The target is a histidine phosphatase family protein from an Actinomycetes bacterium.

Target sequence: MGGVTIWLVRHAKAGSRSAWSGEDSDRPLVPKGFNQAETIADQLAGEPVTRVLSSPSLRCQQTVAPLARTLGLTVEVHDALDEGHGPRGALELIDLLASSGVDAVLCSHGDVIPEVLDQLARRGVNLDEPGRCAKGSIWQLDVRSGSVASGTYGQPA

Starting binder sequence: HPETPEEREAREILEEARRETEEAIEKGYQKAPMKMYLMGVIQEAKEAGADPEEVRELQKVVRENFGNQ

In silico complex, binder last:
Amino acid sequence: MGGVTIWLVRHAKAGSRSAWSGEDSDRPLVPKGFNQAETIADQLAGEPVTRVLSSPSLRCQQTVAPLARTLGLTVEVHDALDEGHGPRGALELIDLLASSGVDAVLCSHGDVIPEVLDQLARRGVNLDEPGRCAKGSIWQLDVRSGSVASGTYGQPA
Amino acid sequence: HPETPEEREAREILEEARRETEEAIEKGYQKAPMKMYLMGVIQEAKEAGADPEEVRELQKVVRENFGNQ
């Protein structure tokens, strides 16, 4: 019947590092980034998402918090999605969700997401816009027979 | 007296900080990380040479309208 979809989201626009004096993981979205987060929630609210997963970074959690609130879900924090962790843990999460038939949103960073997509492409997954990963963008990963089969790029708001 | 490029840059940094402050207040994005970020952008405007009175006024707005959590 309905297919399973995993949505891979890069965090929305965050404050510049030059203006930020705290821990980088606490650097927040700017107002434009919050507006992008609300748009992401509007775009995905009609989907049968049952899990919302995020990097520990505040900017990732903030990006998907409006969606999680709209769906009555919590934001689940996973270190594997954090900046600098490479693609392996994120791929394991994606593979587990796909094989379990779970519709999920995963929010991560501009270093992790391209590496994940590259590995999926090496597996033969068809990506319509390979190499694209703008802040606030959404990759729709369609699952068939328990594994990711194709990906469609959604530009940020 | 025509505005120098440096003076324009400083004014534009402060104007952007003001726009972000006003939008954050309007939309309720008033938690401590946003406060810290906005104070940082205002500090950049100050260091770039923005008008000291306008800097102090915007700093006051941020301190008064944003939380500590």

All structures and outcomes described here are computational predictions, and none has been tested by experiment.

The first trial makes two swaps in the binder's first helix, Glu20→Ile and Ala24→His. Glu20 rests against target Pro31, which Ala24 only grazes. Predicted affinity decreases sharply relative to the starting design, and the variant cannot be placed reliably on the target. With no dependable contacts to examine, the loss cannot be assigned to either swap. The starting design remains the template, meaning the best design so far, on which the next trial is built and against which it is judged.

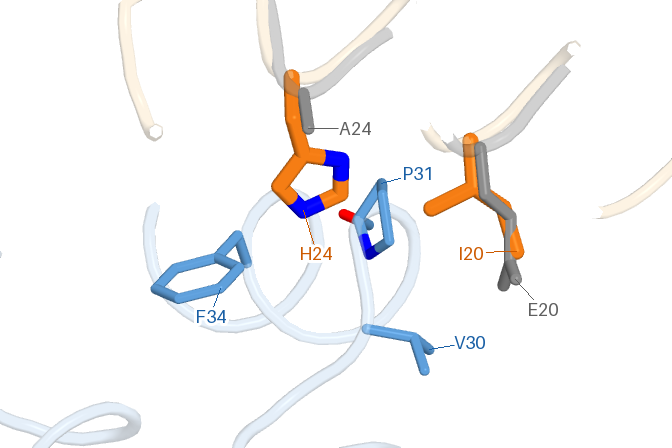
Glu20→Ile and Ala24→His are overlaid on the template's pose near target Val30, Pro31 and Phe34, with old side chains in gray, new ones in orange and target residues in blue. These views use one predicted model apiece and draw its polar contacts as dashes; only those that persist from model to model count as bonds in the text.

The second trial makes the swap Met34→Ala in the binder's second helix, where the methionine lies against target Val30, Pro31 and Phe34. This is expected to hurt badly, and the template is unchanged. No well-defined binding position emerges. The long methionine side chain probably fills space against this nonpolar patch that the methyl group of alanine cannot reach.

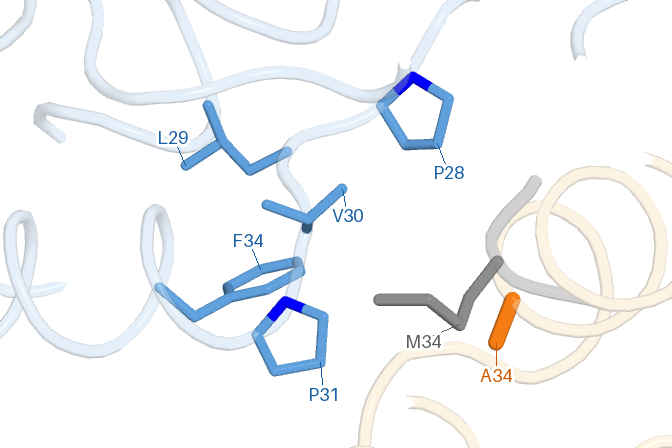
Met34→Ala is overlaid on the template's pose beside target Pro28, Val30, Pro31 and Phe34.

In the third trial, Ala24→Tyr replaces the small binder residue that just brushes target Pro31. The modelled interaction gets stronger, and this variant becomes the template. Tyr24 forms a hydrogen bond to the backbone of target Leu29 and packs against target Val30, Pro31 and Phe34. Nearby, binder Glu20 gains contact with target Val30, and binder Met34 trades target Val30 for Pro28. Binder Glu23 loses its hydrogen bond to target Asn35, and binder Tyr29 leaves target Pro31. The new tyrosine seems to outweigh these losses by covering nonpolar surface with its ring while offering a hydroxyl to the target's backbone.

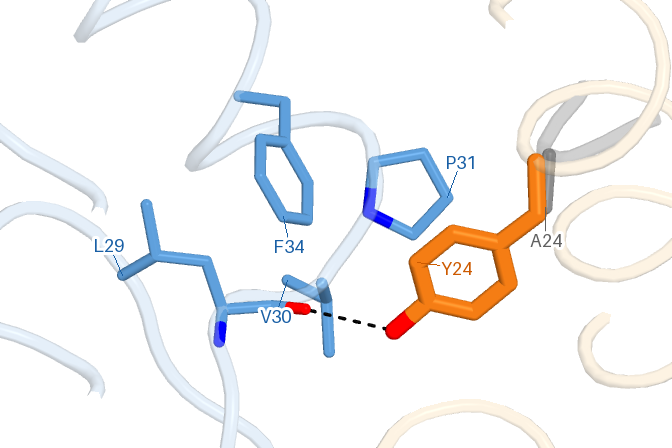
Ala24→Tyr is shown with target Leu29, Val30, Pro31 and Phe34.

The fourth trial tests Pro33→Met in the binder's second helix, where the proline touches target Pro28 and Leu58. The swap is predicted to diminish binding greatly and is not kept. The variant's placement is uncertain. Proline is compact and restricts the backbone, so a long, flexible replacement may both fit poorly and loosen this part of the helix.

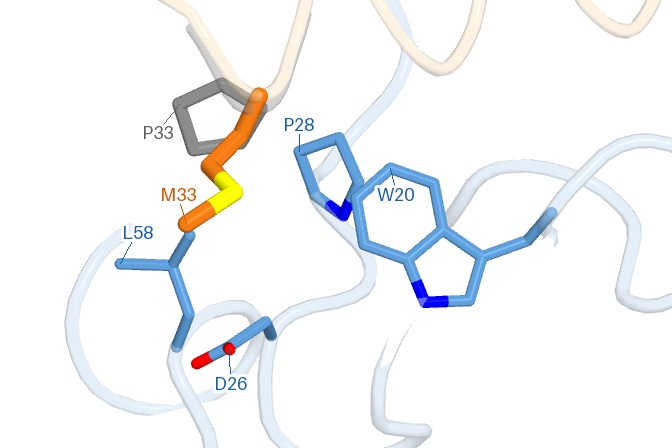
Pro33→Met is shown with target Trp20, Asp26, Pro28 and Leu58.

The fifth trial combines Tyr24→Phe with Tyr37→Lys. Binder Tyr24 bonds to the backbone of target Leu29 and covers the adjacent nonpolar patch, while binder Tyr37, in the second helix, lies against target Gly15, Ala19, Trp20, Pro28 and Val30. The modelled interaction gets much weaker, so both tyrosines stay. No trustworthy pose is obtained. Phenylalanine lacks the hydrogen-bonding hydroxyl, and lysine puts a charge where a broad ring met largely nonpolar surface. Either could be responsible, and this trial does not separate them.

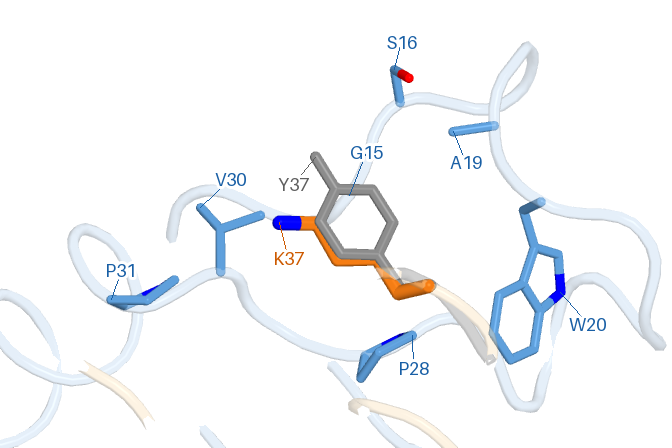
Tyr37→Lys is overlaid on the template's pose among target Gly15, Ser16, Ala19, Trp20, Pro28 and Val30.

The sixth trial, Tyr24→Leu, alters only the binder residue that meets target Leu29, Val30, Pro31 and Phe34. Predicted affinity decreases, and the template stands. Leu24 still touches target Pro31 and Phe34 but gives up Val30 and the hydrogen bond to Leu29. Binder Glu20 also loses target Val30, and binder Met36 loses target Ser21. Leucine appears to supply some of the nonpolar packing without the reach or polar tip of tyrosine.

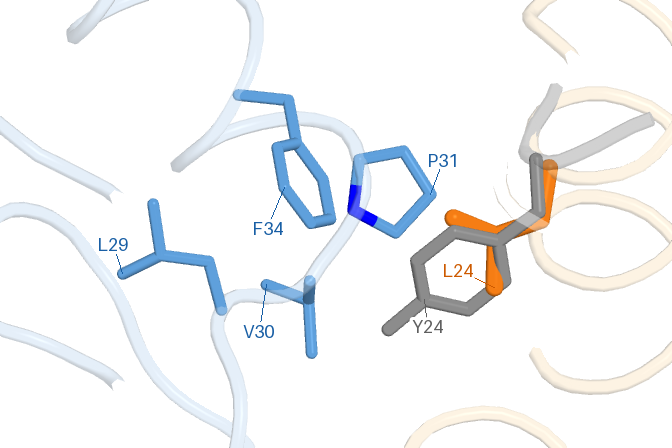
Tyr24→Leu is shown beside target Leu29, Val30, Pro31 and Phe34.

In the seventh trial, Tyr24→Ile replaces the same binder ring, with its backbone hydrogen bond and nonpolar contacts. This swap is expected to hurt severely and is set aside. Unlike the leucine variant, it has no clear position on the target. Isoleucine shares leucine's lack of a ring and hydroxyl, and it also branches right beside the backbone, which may suit the helix and the available space less well.

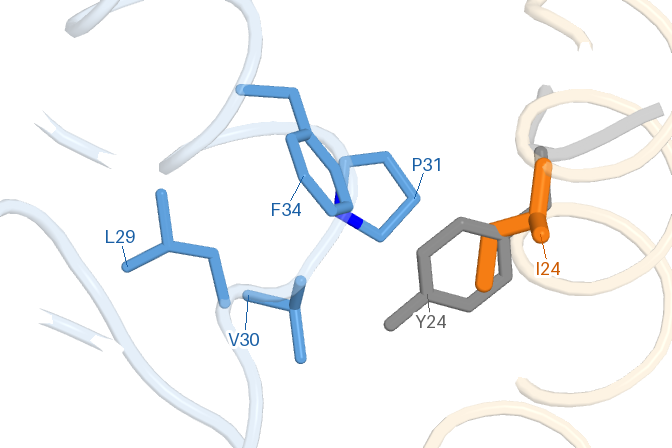
Tyr24→Ile is shown facing target Leu29, Val30, Pro31 and Phe34.

The eighth trial pairs Glu20→Ser with Met36→Phe. Binder Glu20 touches target Val30 and Pro31, and binder Met36, in the second helix, lies along target Trp20, Ser21 and Gly22. Together the swaps are predicted to diminish binding greatly, and neither is carried forward. Ser20 retains only target Pro31, and Phe36 only target Trp20. Serine may be too short, and a rigid ring may follow the target's loop less closely than methionine does, but the share of each swap is unknown.

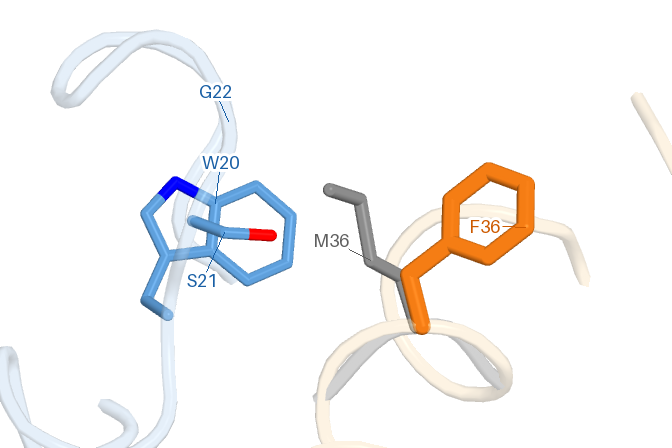
Met36→Phe is shown with target Trp20, Ser21 and Gly22.

The ninth trial makes the swap Pro33→Ile at the binder's contact with target Pro28 and Leu58. Predicted affinity decreases steeply, and the template keeps its proline. As with methionine here, the complex has no reliable arrangement. Since both replacements are hydrophobic, the position probably depends on proline's shape or backbone constraint more than on nonpolar character alone.

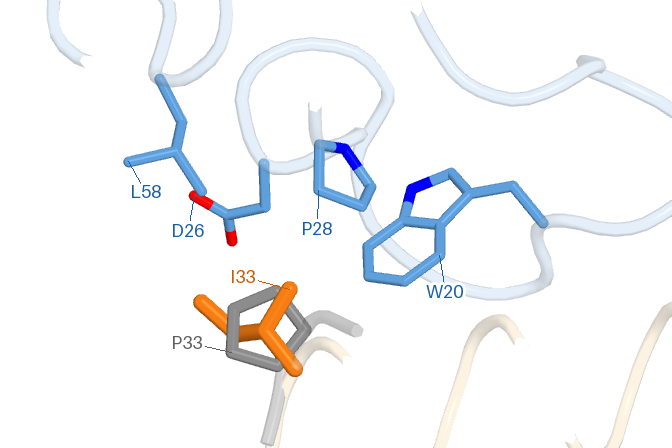
Pro33→Ile is shown near target Trp20, Asp26, Pro28 and Leu58.

The tenth trial introduces Glu20→Tyr and Lys27→Met in the binder's first helix. Glu20 rests on target Val30 and Pro31, whereas Lys27 makes only glancing contact with target Asn35 and Glu38. The pair is predicted to boost binding, and both swaps join Tyr24 in the new template. Tyr20 keeps the contacts with target Val30 and Pro31, and Met27 settles against that same proline. Binder Tyr37 also gains packing with target Ser16 and a hydrogen bond to its backbone. Surrounding a nonpolar patch with uncharged side chains plausibly makes it easier to bury, although neither swap can be credited alone.

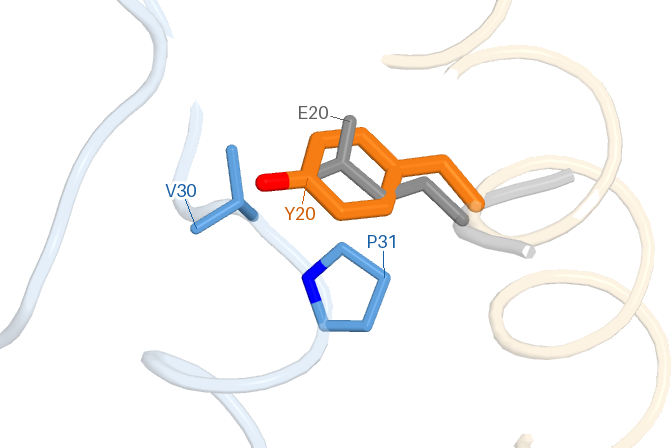
Glu20→Tyr is shown with target Val30 and Pro31.

In the eleventh trial, Met27→Trp enlarges the binder residue that now lies on target Pro31. The modelled interaction gets weaker, so methionine is retained. Trp27 makes no consistent contact with the target. Its bulky, rigid ring system probably cannot turn toward the proline as the flexible methionine can.

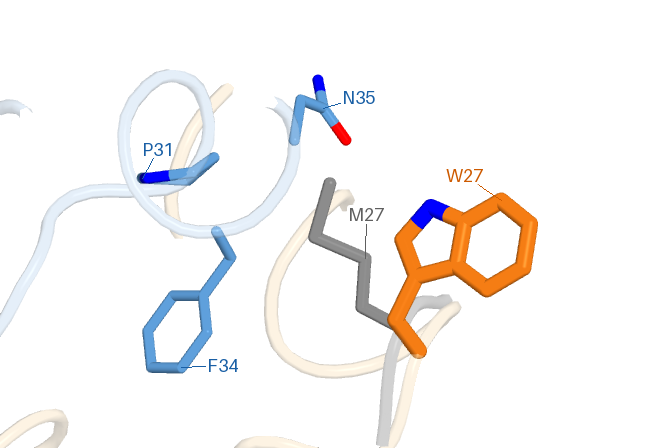
Met27→Trp is shown with target Pro31, Phe34 and Asn35.

The twelfth trial combines Tyr24→Ala with Lys35→Tyr. Binder Tyr24 spans target Leu29, Val30, Pro31 and Phe34, while binder Lys35, in the second helix, has no lasting contact with the target. The combination is expected to hurt a great deal and is dropped. The variant cannot be positioned with any certainty. Losing Tyr24 is a likely cause, given the earlier single swaps there, but an effect of the new binder Tyr35 cannot be excluded.

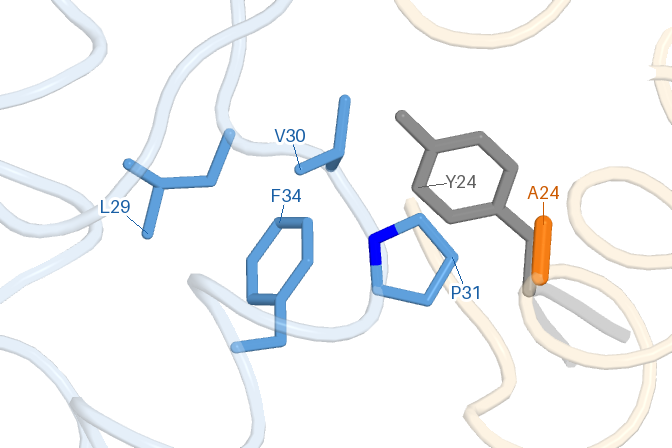
Tyr24→Ala is overlaid on the template's pose beside target Leu29, Val30, Pro31 and Phe34.

The thirteenth trial makes the swaps Tyr29→Arg and Val41→Thr. Binder Tyr29, in the loop between the first two helices, touches target Phe34 and hydrogen-bonds to target Glu38. Binder Val41, in the second helix, only skims target Ala19. Predicted affinity decreases, leaving the template as it is. Arg29 still touches target Phe34, but it loses the hydrogen bond and brings a positive charge close to target Arg69. Thr41 skims target Ala19 much as valine does. Repulsion and the lost bond offer a plausible explanation, though the two swaps are not tested apart.

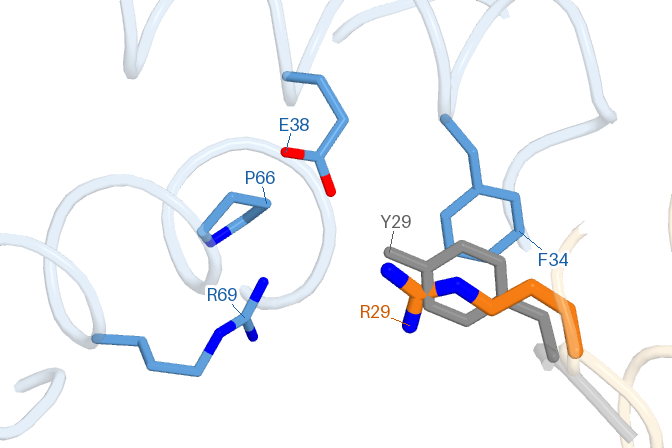
Tyr29→Arg is shown with target Phe34, Glu38, Pro66 and Arg69.

The fourteenth trial joins Tyr20→Met to Met34→Gln. Binder Tyr20 covers target Val30 and Pro31, and binder Met34 sits against target Pro28 and Phe34. The modelled interaction gets far weaker, and neither swap is kept. There is no dependable pose from which to read new contacts. A polar amide may be poorly tolerated at binder position 34, consistent with the need for nonpolar bulk suggested by alanine there, but removing the ring at position 20 may also contribute.

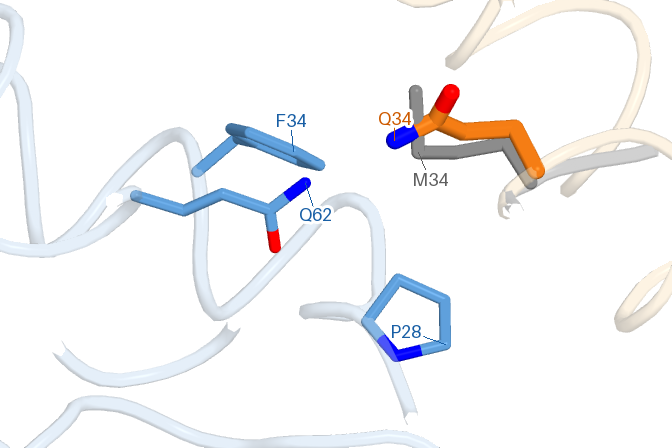
Met34→Gln is overlaid on the template's pose near target Pro28, Phe34 and Gln62.

The fifteenth trial tests Tyr24→Val, replacing the binder side chain that bonds to target Leu29 and lies over Val30, Pro31 and Phe34. The swap is predicted to diminish binding sharply, so the template holds. The binder adopts a different pose, in which Val24 merely grazes target Gln62. Like isoleucine, valine is short and branched beside the backbone, and it apparently cannot anchor the helix on the original patch.

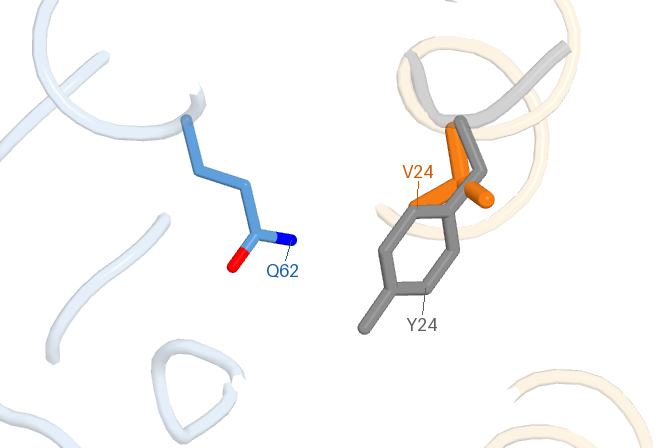
Tyr24→Val is shown near target Gln62, with the template overlaid on the variant's pose.

The sixteenth trial combines Tyr24→Ala with Tyr29→Met. Binder Tyr24 engages target Leu29 and the adjoining nonpolar patch, and binder Tyr29 meets target Phe34 and Glu38. Predicted affinity decreases greatly, and the swaps are not adopted. Ala24 scarcely reaches target Pro31, while Met29 lies against target Val30, Pro31 and Phe34 without the hydrogen bond to Glu38. Binder Met34 loses target Pro28 and Phe34, and binder Met36 loses target Ser21. The new methionine seems to take over the vacated surface without replacing the hydrogen bonds or preserving the neighboring packing, though the cost of each swap is unresolved.

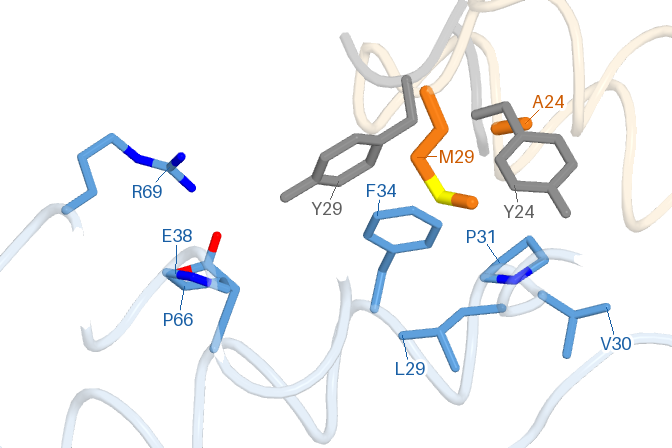
Tyr29→Met and Tyr24→Ala are shown with target Leu29, Val30, Pro31, Phe34 and Glu38.

The best design overall is the template from the tenth trial, which carries Glu20→Tyr, Ala24→Tyr and Lys27→Met. Its modelled interaction is much stronger than that of the starting design, and its interface is predicted with confidence.

Final binder sequence: HPETPEEREAREILEEARRYTEEYIEMGYQKAPMKMYLMGVIQEAKEAGADPEEVRELQKVVRENFGNQ

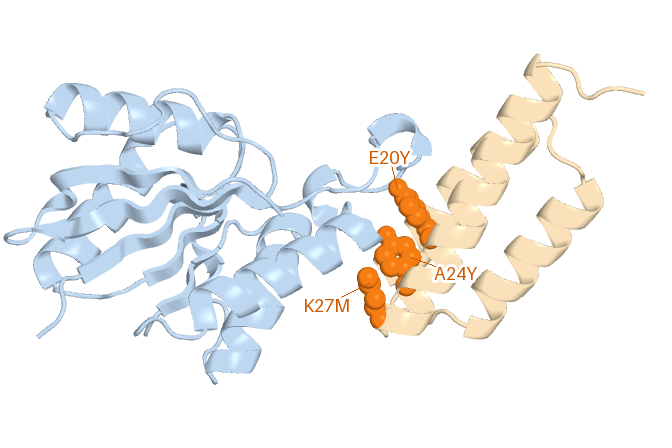
The whole final complex is shown with the target in pale blue, the binder in pale orange and the side chains that differ from the start as orange spheres.

Against this target, the predictions favor a binder that covers the nonpolar surface of target Pro28, Val30, Pro31 and Phe34 and forms hydrogen bonds around it. The clearest preference is for tyrosine at binder position 24, which both packs on this patch and reaches the backbone of target Leu29. The binder also does best with a compact, rigid proline at 33 and a long nonpolar methionine at 34. Tyrosine at 20 and a flexible methionine at 27 are favored as a pair over the original charged residues. Support for binder Tyr29 beside target Phe34 and Glu38, and for binder Met36 and Tyr37 around target Trp20, comes only from their contacts and from combined swaps. Binder Glu44 hydrogen-bonds to target Ser18 and the backbone of Ala19 but is never varied.

On the binder, the predictions disfavor aliphatic residues at 24, especially isoleucine and valine, as well as methionine or isoleucine at 33, alanine at 34 and tryptophan at 27. More tentatively, they argue against a polar side chain at 34, lysine at 37, and a positive charge at 29, where it approaches target Arg69.